# Fitting a helical minibinder to a YkgJ family cysteine cluster protein

This site on a YkgJ family cysteine cluster protein from the Bacteroidota/Chlorobiota group poses a mixed chemical problem. A tryptophan and a leucine lie among charged side chains, so a binder has to cover greasy surface without stranding polar groups away from water.

Target sequence: MTPIELDIQKIDNISKQKEQENLKFRTFLKGQDDVKLDRIVHRLNKCVESQIDCTDCGNCCKNLRPCVNSMEIDTLKSIDKVSREYFVENFIEQNELEDIKFLKGTPCKYLIDKKCSIYDVRPNDCKSYPHINKKKFNSRTWGIIENYAICPIVFNVIERLKTELRFR

Starting binder, 77 residues: RDRRREIERIARRYAEEIKRASLSEAAEIVLRPLREKGFTTKESIRELFKYLKRIYGDDVLAEDIHRLLRKVFKELR

Co-folded model of the target and the binder:
Amino acid sequence: MTPIELDIQKIDNISKQKEQENLKFRTFLKGQDDVKLDRIVHRLNKCVESQIDCTDCGNCCKNLRPCVNSMEIDTLKSIDKVSREYFVENFIEQNELEDIKFLKGTPCKYLIDKKCSIYDVRPNDCKSYPHINKKKFNSRTWGIIENYAICPIVFNVIERLKTELRFR
Amino acid sequence: RDRRREIERIARRYAEEIKRASLSEAAEIVLRPLREKGFTTKESIRELFKYLKRIYGDDVLAEDIHRLLRKVFKELR
């Protein structure tokens, strides 16, 4: 019965207020059985997702840089109608310590009027965001806590999870 | 050679503490011994994280280890 919170500003404000609570919650999660935790999280995610239209939000596109692979770069440069070399030079950032490439800049260049202009062909990182449905939820809790402040799905799933696990 | 052994020892010594810490705390846990030993080159950081990935394998921290690497590298600049 907990209402779904959709207000991005309120979510951001609450995340700052609950910074210490969320640190303690992450520690609490490390004591949970991985299989049971995944089952609960996936159930809560299904409930929350059914009440949120991500196509009307755009906040992750505004704040996050997706990872892209070589084939995705080829798709994007073709959409932009530029050479691959030009696209990589101007729109790709790579971490020197890893072979991981990111779309450069926030807000995302493909975010137009709160909507992804390339939704049907968006990178896999965007398709799976916020990554709650993946197995091994407990392996991604630093990332999940970061997304708590950005994504209404993550916010609402985590707040329900705190209640379900009797953390609160 | 001695550097690699020392870096492996750092990884093994702090792996459990890193696992339980917040991202910011984990970055400090990693950075302090690296700075004390003068192991702040990109190669030294890469070696430390190679050992941490080996220790963690496909367990709870597998995807989060990349977040820690980026945080450590950012704070060394």

Every structure and outcome here is computed, and none rests on a binding measurement. Each step mutates the running best binder and is compared with it.

## Step 1: Val60→Trp

Val60→Trp is predicted to be tolerated, with no real gain, and is not kept. The loop valine only grazes target Lys30, Asn138 and Ser139, whereas tryptophan lies against target Lys30 and Trp142. More contact does not automatically make a better design.

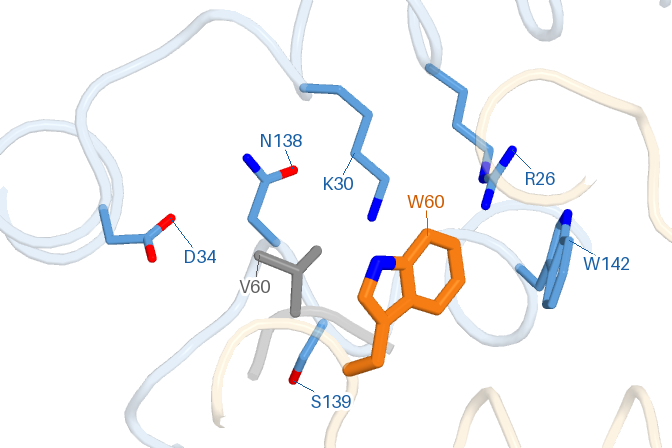
Val60→Trp near target Lys30 and Trp142, with the old side chain gray, the new one orange and target residues blue. Here and below, any dashes link polar atoms that lie close in one sampled model; the text goes by what most predictions agree on, which may be fewer bonds.

## Step 2: Asp64→Val and His66→Asn

Together, Asp64→Val and His66→Asn are predicted to destabilize the complex severely, leaving no reliable placement. In helix 4, Asp64 hydrogen-bonds to the backbone of target Thr141, Trp142 and Gly143, and His66 to target Glu98. Valine cannot supply those side-chain bonds, a plausible cause, though neither mutation is isolated.

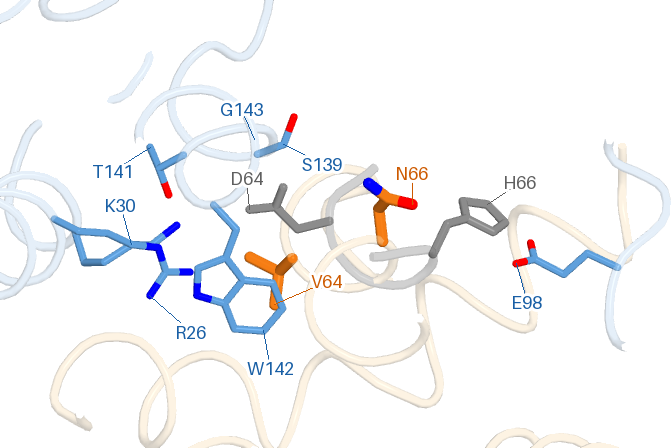
Asp64→Val and His66→Asn with target Glu98, Thr141, Trp142 and Gly143.

## Step 3: Leu23→Gln

Leu23→Gln makes the design far less likely to bind, by the model, and its docking becomes uncertain. This helix 2 leucine rests on target Trp142, and a polar amide probably makes a poor cover for the ring.

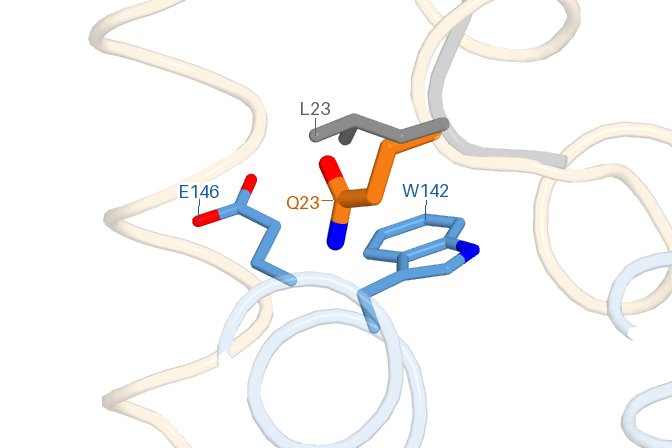
Binder Leu23→Gln beside target Trp142 and Glu146.

## Step 4: Arg67→Ala

Arg67→Ala is predicted to be harmful, with no dependable pose. The helix 4 arginine lies along target Trp142 and Gly143 and forms a salt bridge with target Glu146. Alanine presumably gives up both packing and charge pairing.

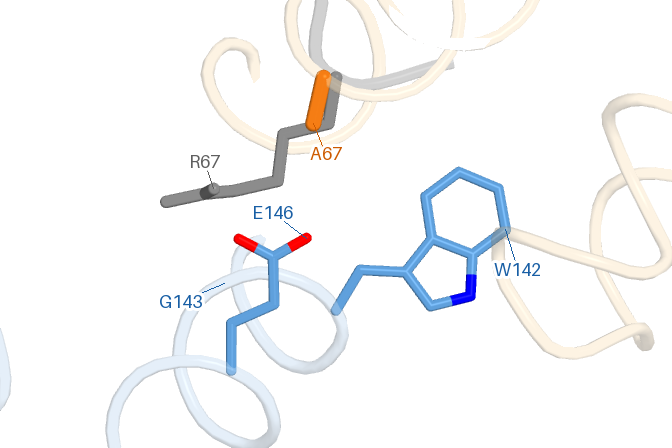
Arg67→Ala with target Trp142, Gly143 and Glu146.

## Step 5: Ile65→Leu and Lys71→Arg

The design with Ile65→Leu and Lys71→Arg is superior by the score and becomes the running best. Neither original helix 4 residue steadily touches the target. Leu65 now reaches target Leu97, while Arg71 still has no steady partner.

Elsewhere, binder Asp58 pairs with target Lys136, binder His66 meets target Phe102, and binder Leu61 replaces Glu63 against target Arg140. Leucine's different branching may help seat the helix, but the credit belongs to the pair.

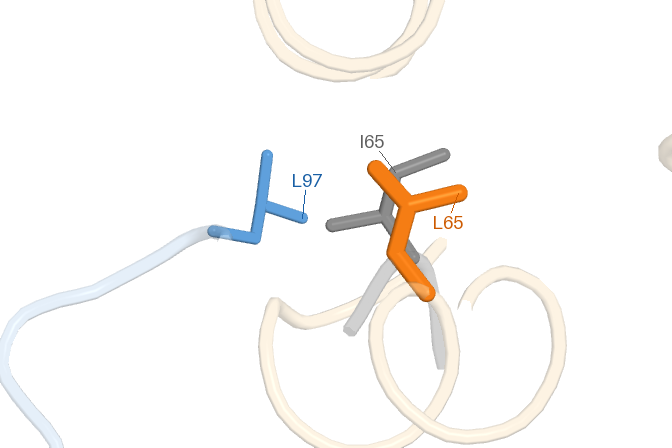
Ile65→Leu next to target Leu97.

## Step 6: Val60→Tyr and Glu63→Ser

Combining Val60→Tyr with Glu63→Ser is predicted to be very damaging. Val60 now packs against target Trp142, and tyrosine trades that for target Lys30 and a hydrogen bond to target Arg26. Ser63, in helix 4, bonds to the backbone of target Ser139.

Binder Asp64 gains a salt bridge to target Arg26, but the binder's loop loses links to target Lys136, Ser139 and Arg140. The new bonds seem to displace more useful ones.

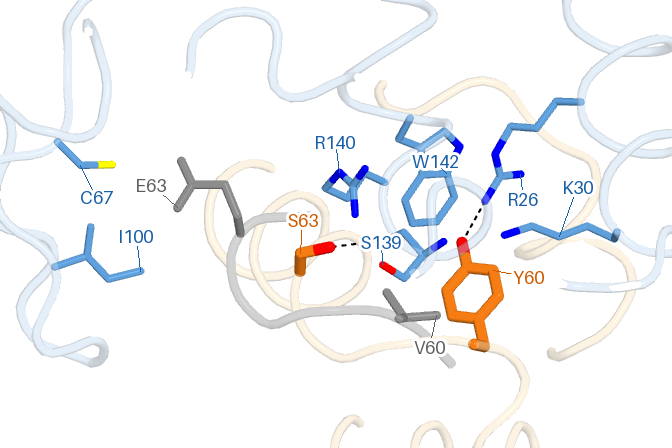
Val60→Tyr and Glu63→Ser among target Arg26, Lys30, Ser139 and Trp142.

## Step 7: Leu68→Tyr and Leu69→Met

With Leu68→Tyr and Leu69→Met, the design is much less likely to bind, by the model, and finds no convincing position. These helix 4 leucines cover target Trp142 and Leu97, respectively. Both replacements are fairly hydrophobic, so shape may matter at one or both sites.

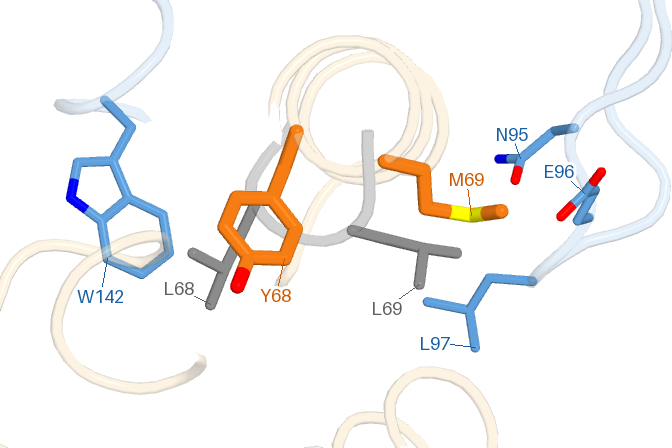
Leu68→Tyr and Leu69→Met with target Leu97 and Trp142.

## Step 8: Ser22→Ala and Asp58→Asn

Ser22→Ala plus Asp58→Asn is far inferior by the score, and the pose is unresolved. Both sit in loops, where Ser22 touches the target's Leu23 and Asp58 pairs with target Lys136. Losing that charge could explain the result, although the serine may also matter.

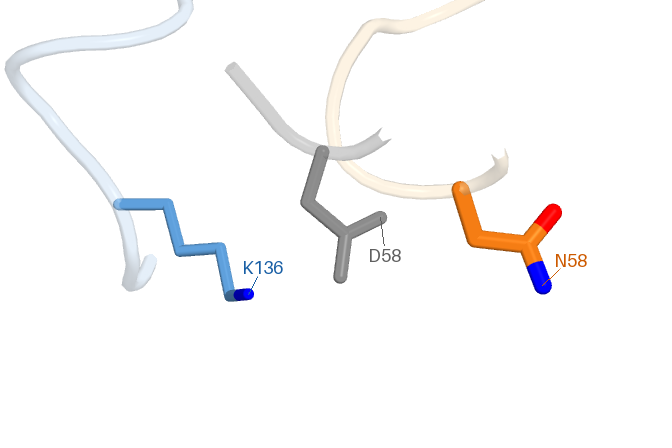
Asp58→Asn beside target Lys136.

## Step 9: Asp59→Ser

Asp59→Ser is predicted to be harmless but no improvement, so the running best stays. Either loop residue merely brushes target Asn138 and Ser139, which suggests there is little to lose here at this stage.

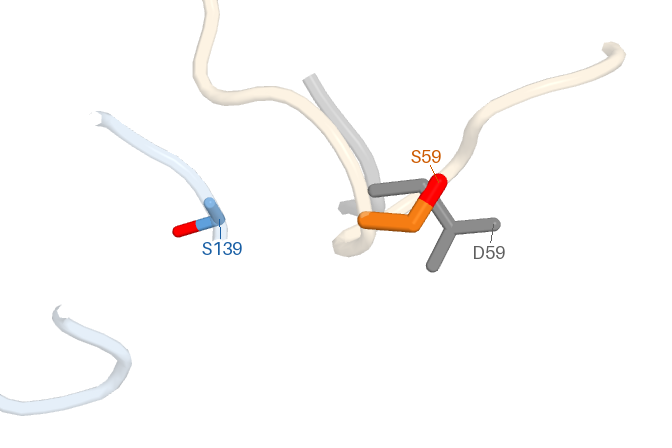
Asp59→Ser near target Ser139.

## Step 10: Ser22→Met and His66→Asn

Strong destabilization is predicted for Ser22→Met with His66→Asn, and no trustworthy pose emerges. Methionine may crowd the target's Leu23. Alternatively, asparagine may fail to replace histidine, which now bonds to target Asn95 and leans on target Phe102. His66→Asn again has a companion, so its own effect is unknown.

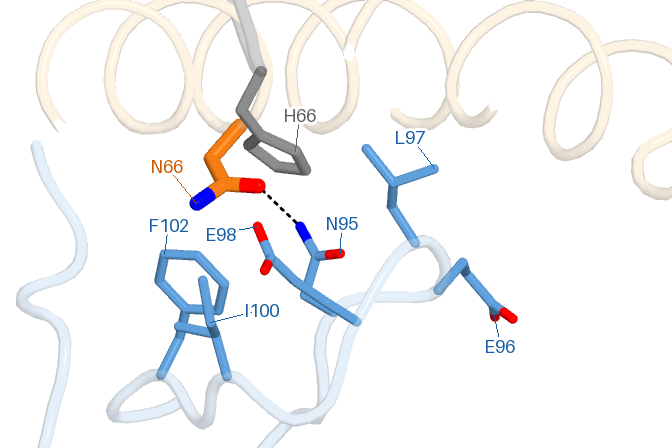
His66→Asn with target Asn95, Glu98 and Phe102.

## Step 11: Leu61→Ser

Leu61→Ser is predicted to be highly advantageous and is carried forward. This loop position keeps its backbone-to-backbone hydrogen bond with target Ser139. Serine gives up leucine's packing on target Arg140, but its hydroxyl adds a second bond to the Ser139 backbone.

Binder Asp59 also gains a salt bridge with target Lys136. A small polar side chain probably lets the loop fasten more closely to the target's main chain.

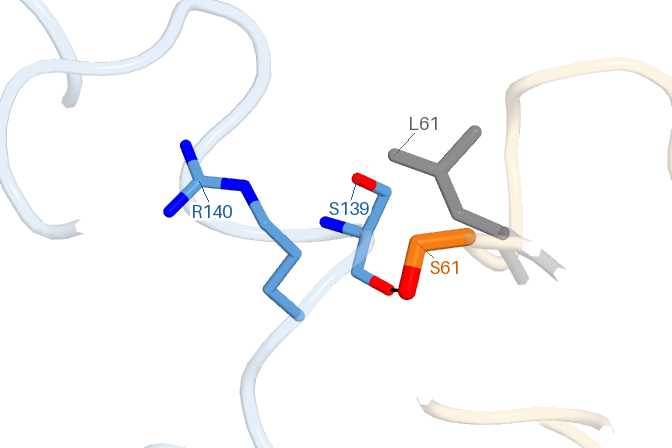
Leu61→Ser with target Ser139 and Arg140.

## Step 12: Ile18→Val and Lys19→Phe

Ile18→Val with Lys19→Phe is about level by the score and is not retained. In helix 1, valine contacts target Trp142 more than isoleucine does, while phenylalanine keeps the backbone bond to target Arg26 and adds packing on target Lys30. Losses elsewhere, including binder Lys53's salt bridge to target Glu98, may offset this.

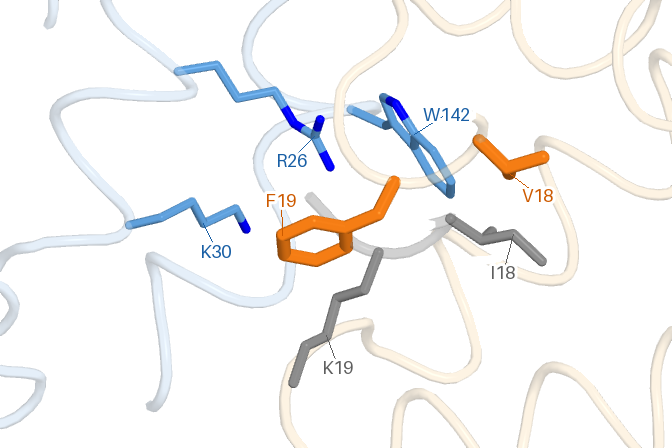
Ile18→Val and Lys19→Phe near target Arg26, Lys30 and Trp142.

## Step 13: Leu69→Asn

Leu69→Asn is predicted to destabilize the complex greatly. Asparagine still touches target Leu97, but placing an amide against hydrocarbon probably costs hydration without repaying it. Binder Asp59 also loses its pairing with target Lys136.

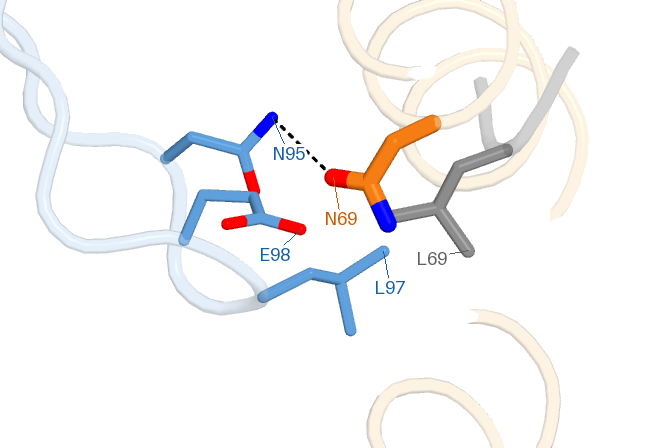
Leu69→Asn with target Asn95, Leu97 and Glu98.

## Step 14: Arg20→Asn and Glu43→Leu

The pair Arg20→Asn and Glu43→Leu is predicted to be tolerated, leaving the running best unchanged. Position 20 in helix 1 only skims the target, and position 43 in helix 3 has no steady contact, before or after. Gains and losses around target Leu97 and Glu98 apparently balance.

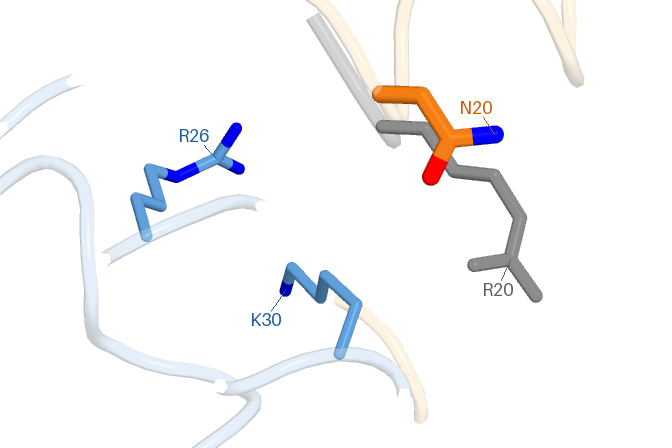
Arg20→Asn near target Arg26 and Lys30.

## Step 15: Val60→Ala and Ser61→His

By the model, Val60→Ala and Ser61→His leave the design far less likely to bind. Alanine loses target Trp142, and histidine abandons target Ser139 for Lys30. The binder shifts, with its Glu63 taking over the backbone bond to Ser139, which suggests that the loop helps set the whole pose.

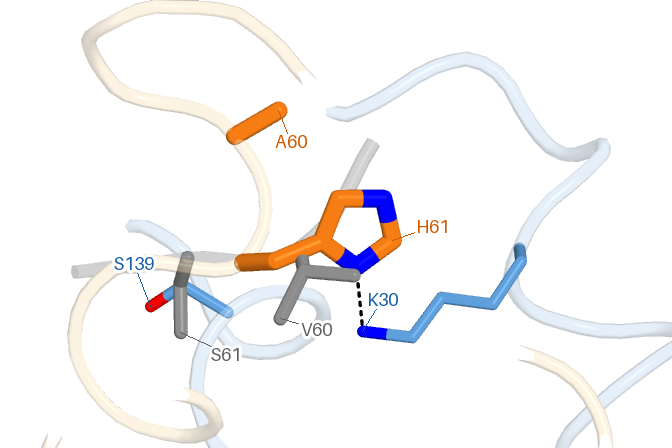
Val60→Ala and Ser61→His with target Lys30 and Ser139.

## Step 16: Phe49→Val and Val60→Thr

Phe49→Val alongside Val60→Thr is predicted to be very harmful, with no clear docking. Phe49 in helix 3 covers target Leu97, and Val60 covers target Trp142. Shrinking one and making the other polar may weaken both hydrophobic patches.

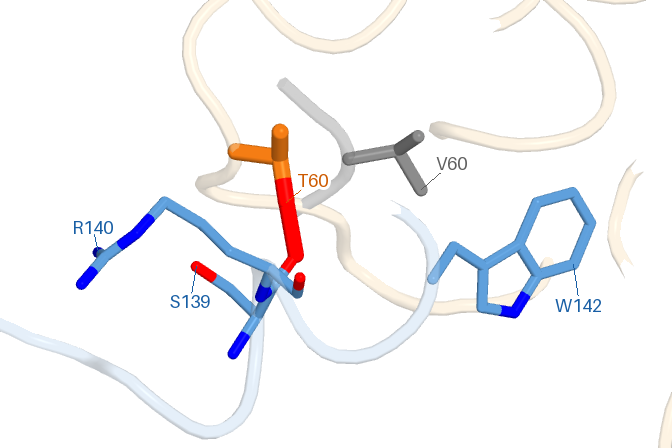
Val60→Thr beside target Ser139, Arg140 and Trp142.

## Step 17: Ala26→Glu

The Ala26→Glu variant is greatly inferior by the score and cannot be placed reliably. The helix 2 alanine sits against target Trp142, where a longer, charged side chain likely finds neither room nor enough water.

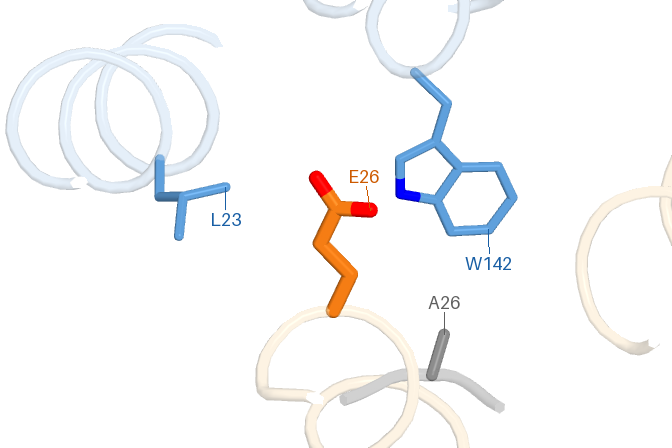
Binder Ala26→Glu with target Leu23 and Trp142.

## Step 18: Ser61→Lys and Leu68→Val

Ser61→Lys with Leu68→Val is predicted to be severely damaging. Lysine keeps the main-chain bond to target Ser139 and reaches target Arg140, but lacks serine's extra bond. Valine still touches target Trp142. Binder Ala26, Phe49 and Asp58 all lose interactions, so either mutation may loosen the wider fit.

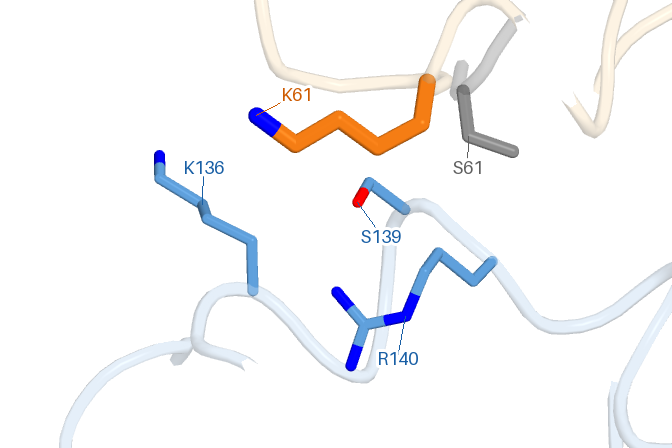
Ser61→Lys near target Lys136, Ser139 and Arg140.

## What this target wants from a binder

The best design overall carries Leu61→Ser, Ile65→Leu and Lys71→Arg. It is far superior to the start by the score, and its interface is confidently predicted.

Final sequence: RDRRREIERIARRYAEEIKRASLSEAAEIVLRPLREKGFTTKESIRELFKYLKRIYGDDVSAEDLHRLLRRVFKELR

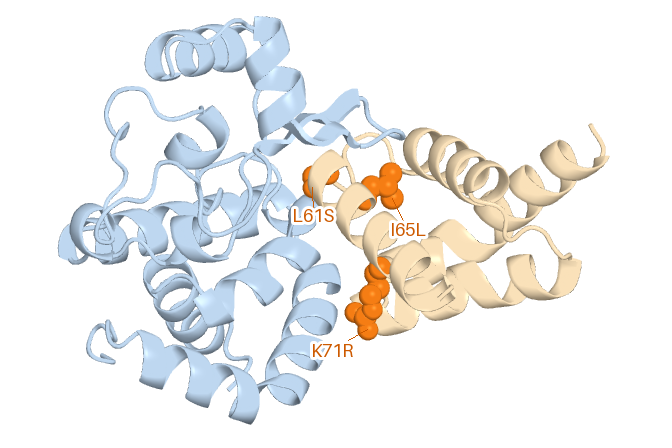
The final complex, with the target pale blue, the binder pale orange and the mutated side chains as orange spheres.

The predictions favor nonpolar cover for two target residues: binder Leu23, Ala26, Val60 and Leu68 around Trp142, and binder Phe49 and Leu69 on Leu97. Leu65 and Arg71 are favored as a pair, though neither is a steady contact in the final model.

Around these patches, the favored binder has Ser61 and Asp64 bonding to the target backbone, Asp58 and Asp59 facing target Lys136, His66 against target Asn95 and Phe102, and Arg67 paired with target Glu146. Of these, only Ser61 and Arg67 have their predicted value shown by single mutations.

The predictions argue against polar or charged replacements at binder positions 23, 26 and 69, against trimming Arg67 and, less certainly, against bulk at position 61. They also disfavor adding contacts at the expense of the loop's hold on target Ser139.